Engineer: The site on this ABM domain-containing protein mixes aromatic rings with acidic and basic side chains, so a binder has to cover nonpolar surface while accommodating both kinds of charge. The binder is an antibody Fv.

The target sequence is: MTNRTGAVRLSGFLRCASVEDIQLVETHLPEHLRLTRAEPGCISFDVTQTDDPLIWRVEELFVDRAAFDFHQQRTRASEWFAATSAIPRDYEITAVA

The starting design is: VH: EVQLQQSGAELVKPGASVKLSCTASGFDIEDKAMHWVKQRPEKGLEWIGRIDLLYLQLKYDPKFQDKATITADTSSNTAYLQLSSLTSEDTAVYYCAGGRLFTLKYWGQGTTLTVSS VL: DIQMTQSPASLSASVGETVTITCRASGNIKKDLAWYQQKQGKSPQLLVYNADELADGVPSRFSGSGSGTQYSLKINSLQPEDFGSYYCQHYGGDLLTFGGGTKLEIK

The two are predicted to dock like this:
């Protein structure tokens, strides 16, 4: 059961398998960050490489479920997703009170 | 509370197909990875595959790729496992599990499938 | 492809004893390993993830450890409810691989 009235947080990891995956992330992430942070409902959106170069931490916060869904729709149509969709995403979504 | 409720036991003949279901309550399946796991008494746990609707990913263990088809219906909050061309080796308990992409936090009660002449 | 070898296949122990179950990977899995408990007649339950982090609600008598290719689950001071089967699971690739399991029986 989803909480439709509170902020939505996604926390997780983008798990690259190769240097080629890292290069795809590095190439496409700047525009994805810019567009995501420009979404009216985006509170914060961070994707940062960890001490393991293959593993990138993902932290996302949106004002409500509708804002998160808008972000998902835009992302699925983006060059970011086209380039990186095969990279495994291990995440958890929580409603923030 | 999160619950995964699986469909009832099945007794089927070799060569048939069967479709098992797993209905979630307490979360939306579009926000979790949904997995299927096979268990035969002498073989332990075998991961069949998963579906992730958030990032549109569907993945199978290669040994099940020609046996199993995983689908989901978000309107009924239900994941499905279809098994084709059944043989006695498909006799097992099948679990659905949900959670993250890799760790299986929530488990259904299991569905017993018996394939017998 | 990473293969997981779990040992022992079965183990008899008494309430109050401490046991260790081992899982060996065919290559470095970088602590991408979980442990599951399955009591007889029940679904599996997640015990440990990331090799050494306890899942919510798991008693502190359980602990995971290891790095590289060698990993262990330790159960201190066995309780009657701890008897059952235990499985390790690697998840560092795109596939999930379970070990062969360890059946922990009452002596």

Analyst: All structures and binding outcomes here are computational estimates, and none has been measured. HC and LC mark the binder's heavy and light chains, and residues without a chain label are the target's. Numbering runs sequentially along each chain.

Engineer: Any binding benefit from HC Asp52Gly/Tyr55Glu with LC Asp32Asn?

Analyst: None, it's a large predicted liability. In the starting design, HC Asp52 hydrogen-bonds to Tyr91, HC Tyr55 lies against Phe81, Arg89 and Tyr91, and LC Asp32 forms a salt bridge with Arg15. The mutant has no reliable placement, so its contacts are unknown. The starting design remains the current lead.

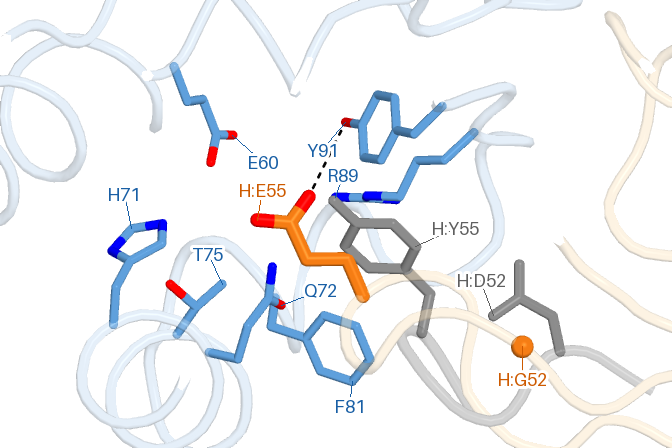
HC Asp52Gly/Tyr55Glu is shown near Phe81, Arg89 and Tyr91, with old side chains gray, new ones orange and target residues blue. In every panel, a dashed line is a polar contact in that particular model; the description keeps to bonds found in a majority of the models.

Engineer: Evaluate the effect of HC Tyr55Phe/Gln57Tyr/Arg100Tyr on affinity.

Analyst: Predicted affinity decreases sharply. The mutations remove the HC Tyr55 hydroxyl, the HC Gln57 amide that bonds to the Ser85 backbone, and the HC Arg100 charge that pairs with Asp90. No trustworthy complex emerges to show which loss matters.

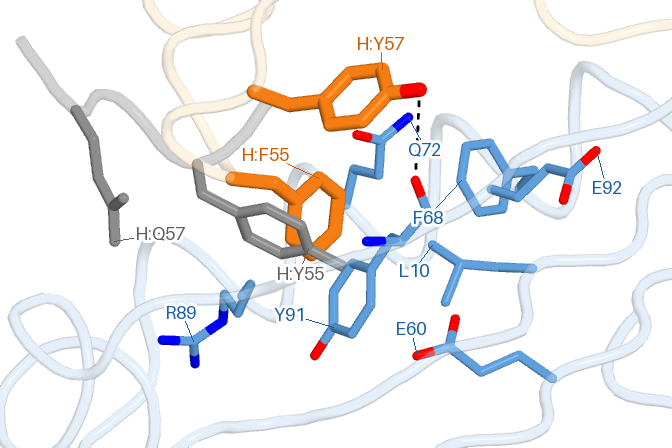
HC Tyr55Phe/Gln57Tyr is shown with target Phe68, Arg89 and Tyr91.

Engineer: Tell me whether HC Asp28Glu/Glu30Leu improves affinity.

Analyst: Yes, modelled affinity improves, and this becomes the current lead. HC position 28 loses its faint contact with Met1 and Thr2. HC Leu30 grazes Arg65, as the glutamate does, and also Tyr91. Such marginal contacts don't explain the gain.

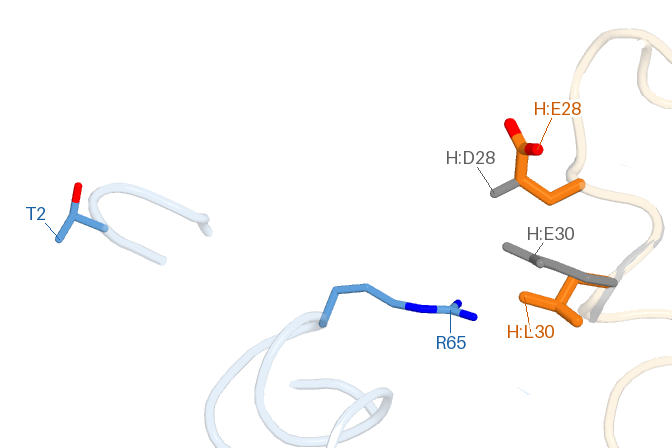
HC Asp28Glu/Glu30Leu is shown with target Thr2 and Arg65.

Engineer: Any benefit from HC Ala33Pro/Lys105Ala with LC Asp94Asn?

Analyst: Yes, a predicted benefit, and all three carry forward. HC Pro33 rests against Tyr91, where alanine makes no steady contact. HC position 105 stays off the target, and LC position 94 stays against Pro88. HC Arg100 moves its hydrogen bond from the Asp90 backbone to that of Tyr91 and reaches Glu92. Better coverage of Tyr91 may help, but no mutation is isolated.

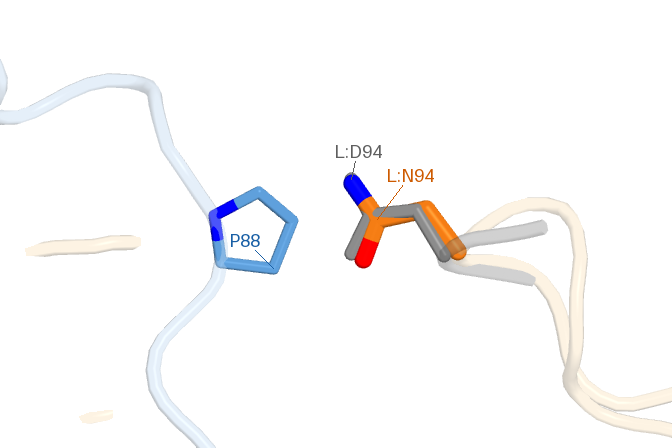
LC Asp94Asn is shown with target Pro88.

Engineer: Evaluate HC Leu30Arg/Pro33Ala with LC Leu96Trp.

Analyst: Computed affinity decreases. HC Arg30 gains a salt bridge to Asp69 but sits near the like-charged Arg65, and HC Ala33 only brushes Tyr91. HC Tyr55 leaves Phe81, and HC Arg100 loses its Asp90 salt bridge. LC position 96 has no steady contact either way. The losses and repulsion plausibly outweigh the new pairing.

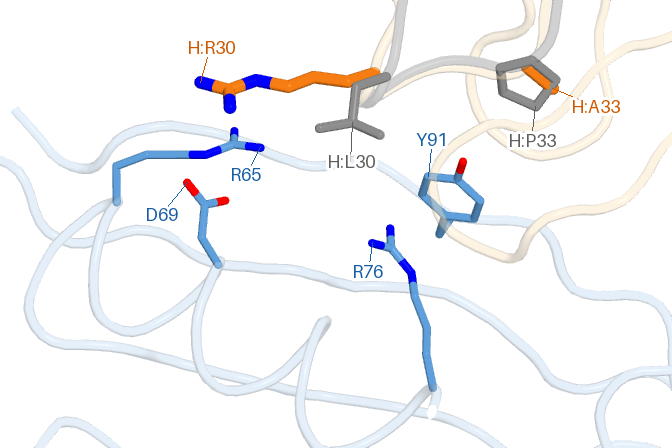
HC Leu30Arg/Pro33Ala is shown with target Arg65, Asp69 and Tyr91.

Engineer: Does HC Leu54Asn with LC Asp32Gly improve affinity?

Analyst: No, predicted affinity drops. HC Leu54 nestles against Phe68, Gln72 and Tyr91. Asparagine keeps Tyr91 and hydrogen-bonds to Gln72, but gives up Phe68. LC Gly32 loses the Arg15 salt bridge. Reduced nonpolar contact, the missing charge, or both could be responsible.

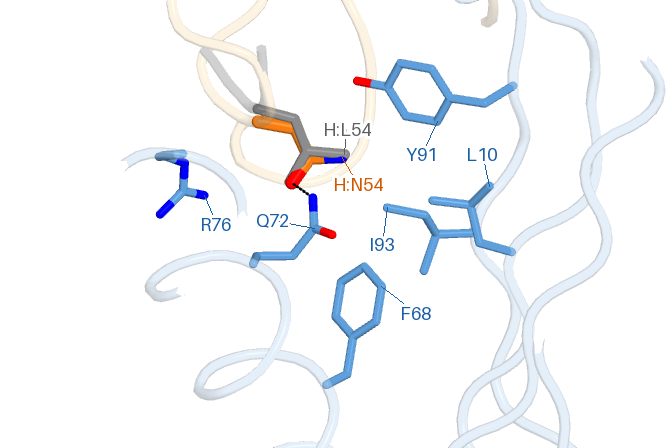
HC Leu54Asn is shown with target Phe68, Gln72, Arg76 and Tyr91.

Engineer: Any benefit from HC Leu54Met with LC Asp32Asn/Asn94His?

Analyst: None, it's a predicted liability. HC Met54 keeps leucine's contacts, and LC His94 still meets Pro88. The clearest change is neutral LC Asn32, which only skims Arg15, suggesting that the lost salt bridge matters.

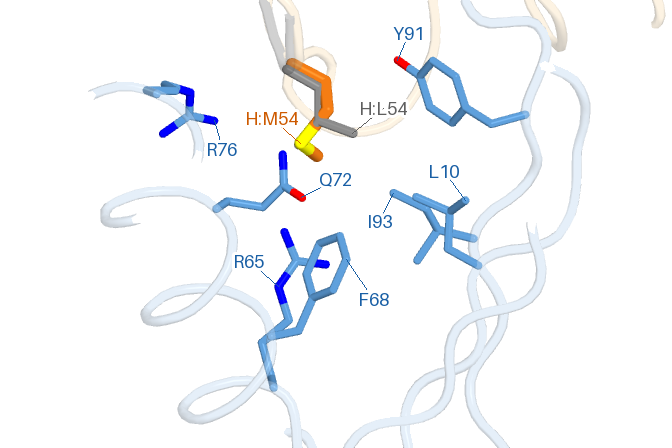
HC Leu54Met is shown with target Phe68, Gln72 and Tyr91.

Engineer: Evaluate HC Asp31Ser/Leu54Met.

Analyst: Expected affinity decreases greatly. HC Asp31 pairs with Arg65 and leans on Ile93, whereas serine loses the pairing and hardly reaches Ile93. HC Met54 keeps its packing but here lacks the backbone hydrogen bond to Arg76. The previous mutant shares this methionine and falls less, which hints that the aspartate is important.

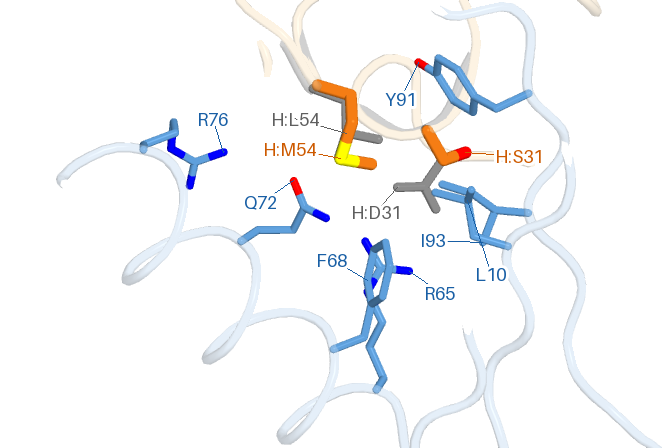
HC Asp31Ser/Leu54Met is shown with target Arg65, Phe68, Arg76 and Ile93.

Engineer: Tell me whether HC Glu28Asp/Pro33Ile/Leu56Glu improves affinity.

Analyst: No, modelled affinity drops steeply. HC Asp28 meets Met1, HC Ile33 reaches Asp90 as well as Tyr91, and HC Glu56 trades Phe81 contact for an Arg76 salt bridge. But the binder shifts, and HC Arg100 loses its Asp90 salt bridge and its hold on Tyr91. The new contacts seem to come at the expense of better ones.

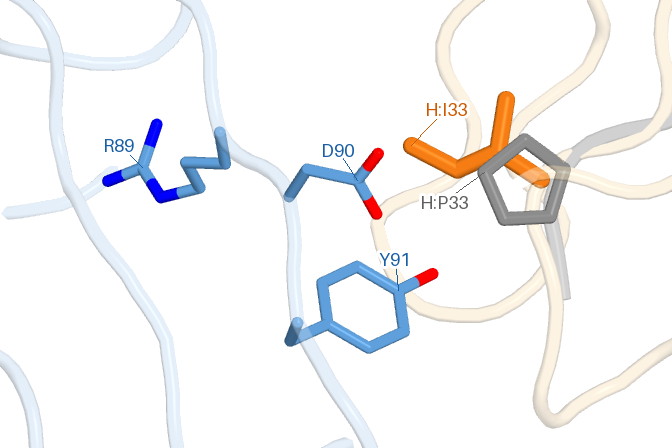
HC Pro33Ile is shown with target Arg89, Asp90 and Tyr91.

Engineer: Any benefit from HC Leu56Gly with LC Gly92His?

Analyst: Yes, a predicted benefit, making this the current lead. HC Gly56 gives up leucine's packing against Arg76 and Phe81, while LC position 92 has no steady contact before or after. Two hydrogen bonds appear, one between the HC Leu53 backbone and Arg76, the other between HC Arg100 and the Asp90 backbone. Glycine may let its loop settle differently, though the histidine could contribute indirectly.

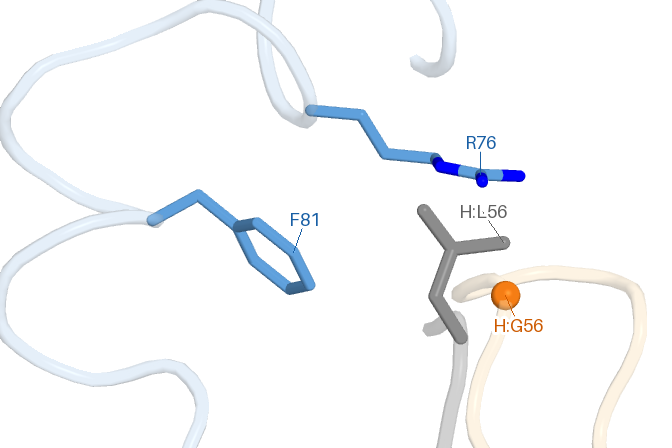
HC Leu56Gly is shown with target Arg76 and Phe81.

Engineer: Evaluate HC Leu53Asp/Tyr55Gln.

Analyst: Predicted affinity decreases sharply. HC Asp53 keeps the backbone bond to Arg76. HC Gln55 still meets Arg89 and Tyr91 but loses Phe81, and both HC Pro33 and HC Asp52 disengage from Tyr91. The binder's tyrosine may help hold this cluster together.

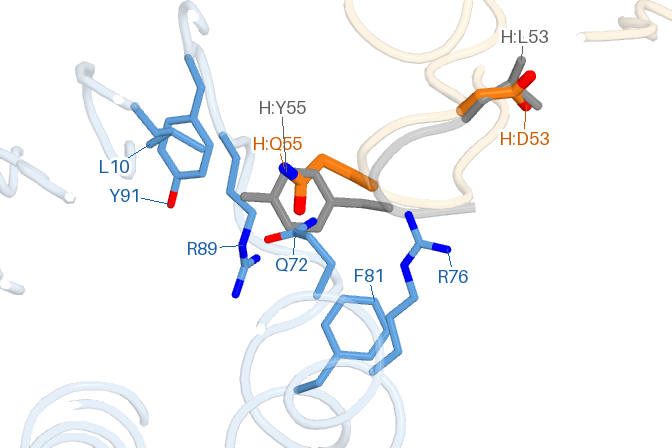
HC Leu53Asp/Tyr55Gln is shown with target Arg76, Phe81, Arg89 and Tyr91.

Engineer: Does HC Asp52Tyr/Tyr55Leu improve affinity?

Analyst: No, computed affinity drops a long way. Bulky HC Tyr52 loses the hydrogen bond to Tyr91, and HC Leu55 retains only Arg89. HC Pro33 and HC Leu54 also come off Tyr91, so the fit around that ring apparently unravels.

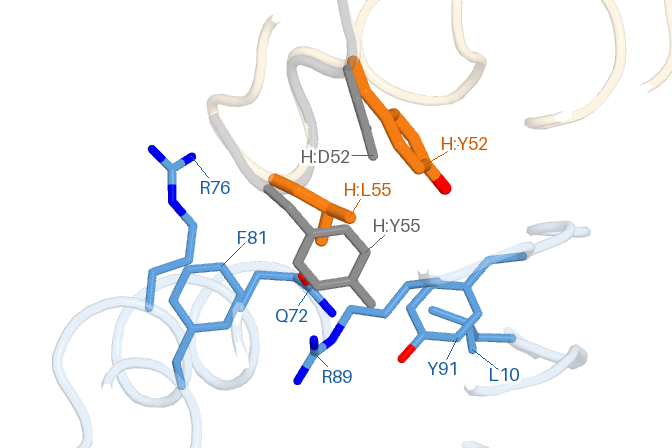
HC Asp52Tyr/Tyr55Leu is shown with target Phe81, Arg89 and Tyr91.

Engineer: Any benefit from HC Asp31Tyr/Tyr55Glu?

Analyst: None, it's a major predicted liability. HC Tyr31 replaces the Arg65 salt bridge with hydrogen bonds to Arg65 and Asp69 and wider packing. HC Glu28 now pairs with Arg65, and HC Glu55 with Arg89. Yet HC Glu55 misses Phe81, and HC Pro33 and HC Asp52 release Tyr91. New charge pairs appear unable to compensate.

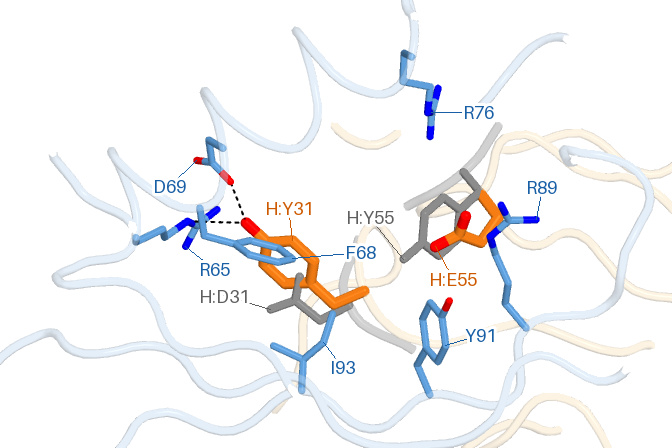
HC Asp31Tyr/Tyr55Glu is shown with target Arg65, Asp69, Arg89 and Tyr91.

Engineer: Evaluate HC Asp52Leu/Leu101Ile.

Analyst: Expected affinity decreases greatly. A leucine side chain cannot supply HC Asp52's hydrogen bond to Tyr91, and isoleucine changes the branching where HC Leu101 meets Pro88 and Asp90. Without a dependable structure for the mutant, the cause stays uncertain.

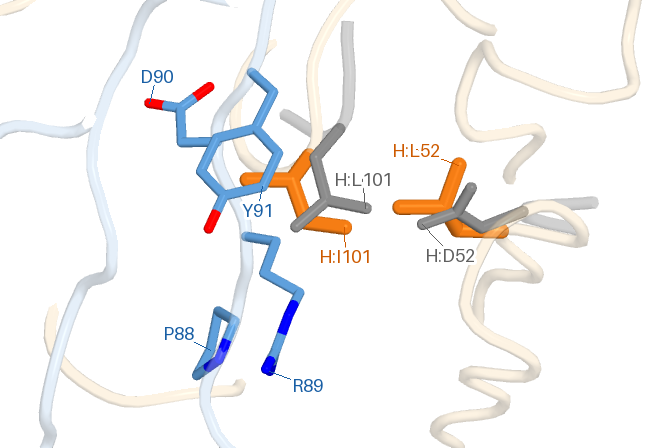
HC Asp52Leu/Leu101Ile is shown with target Pro88, Asp90 and Tyr91.

Engineer: Tell me whether HC Asp31Ser/Leu101Gly with LC Asp32Phe improves affinity.

Analyst: No, predicted affinity drops heavily. HC Gly101 exchanges packing against Pro88 and Asp90 for a backbone hydrogen bond with Tyr91, and LC Phe32 lies against Arg15 and Ile55. The salt bridges from HC Asp31 to Arg65, LC Asp32 to Arg15 and HC Arg100 to Asp90 all disappear, probably outweighing the new contacts.

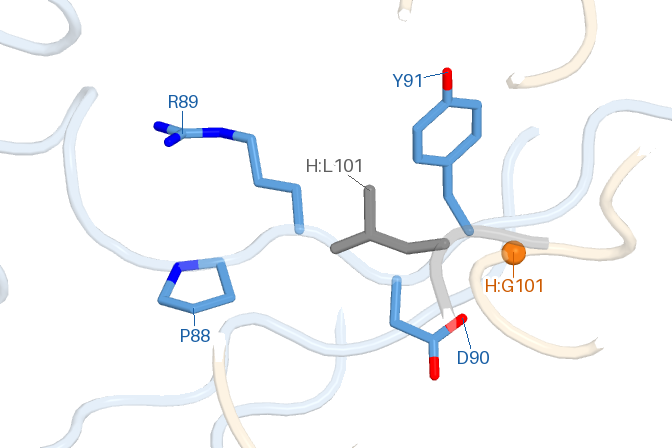
HC Leu101Gly is shown with target Pro88, Asp90 and Tyr91.

Engineer: Which design comes out best overall?

Analyst: The current lead, carrying HC Asp28Glu/Glu30Leu/Ala33Pro/Leu56Gly/Lys105Ala and LC Gly92His/Asp94Asn. It is predicted to bind far better than the starting design, with a confidently modelled interface.

Its sequence is: VH: EVQLQQSGAELVKPGASVKLSCTASGFEILDKPMHWVKQRPEKGLEWIGRIDLLYGQLKYDPKFQDKATITADTSSNTAYLQLSSLTSEDTAVYYCAGGRLFTLAYWGQGTTLTVSS VL: DIQMTQSPASLSASVGETVTITCRASGNIKKDLAWYQQKQGKSPQLLVYNADELADGVPSRFSGSGSGTQYSLKINSLQPEDFGSYYCQHYHGNLLTFGGGTKLEIK

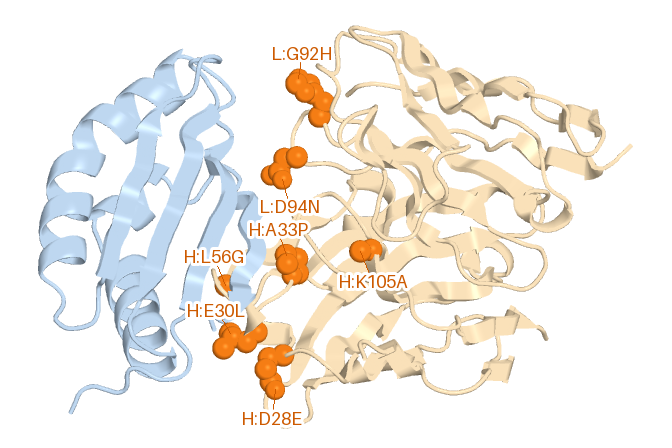
The final complex is shown with the target pale blue, the binder pale orange and side chains that differ from the start as orange spheres.

Engineer: What does this target want from a binder?

Analyst: The predictions favor surrounding Tyr91 with a compact proline at HC 33, a hydrogen-bonding aspartate at HC 52, a nonpolar leucine at HC 54 that also covers Phe68, and a tyrosine at HC 55 that reaches Phe81. Around that center they favor complementary charges: HC Asp31 for Arg65, LC Asp32 for Arg15, and HC Arg100 for Asp90 and Glu92. HC Leu101 and HC Phe102 cover Pro88 and Asp90, while LC Lys30 pairs with target Asp52, though no mutant tests that phenylalanine or lysine.

The predictions disfavor neutralizing those charges or swapping the ring at HC 55 for a polar or aliphatic side chain, even when new contacts form. Because every mutant combines changes, individual preferences remain inferences. The favored route is to preserve the Tyr91 cluster and its flanking salt bridges while varying nearby loop positions, such as HC 30 and HC 56.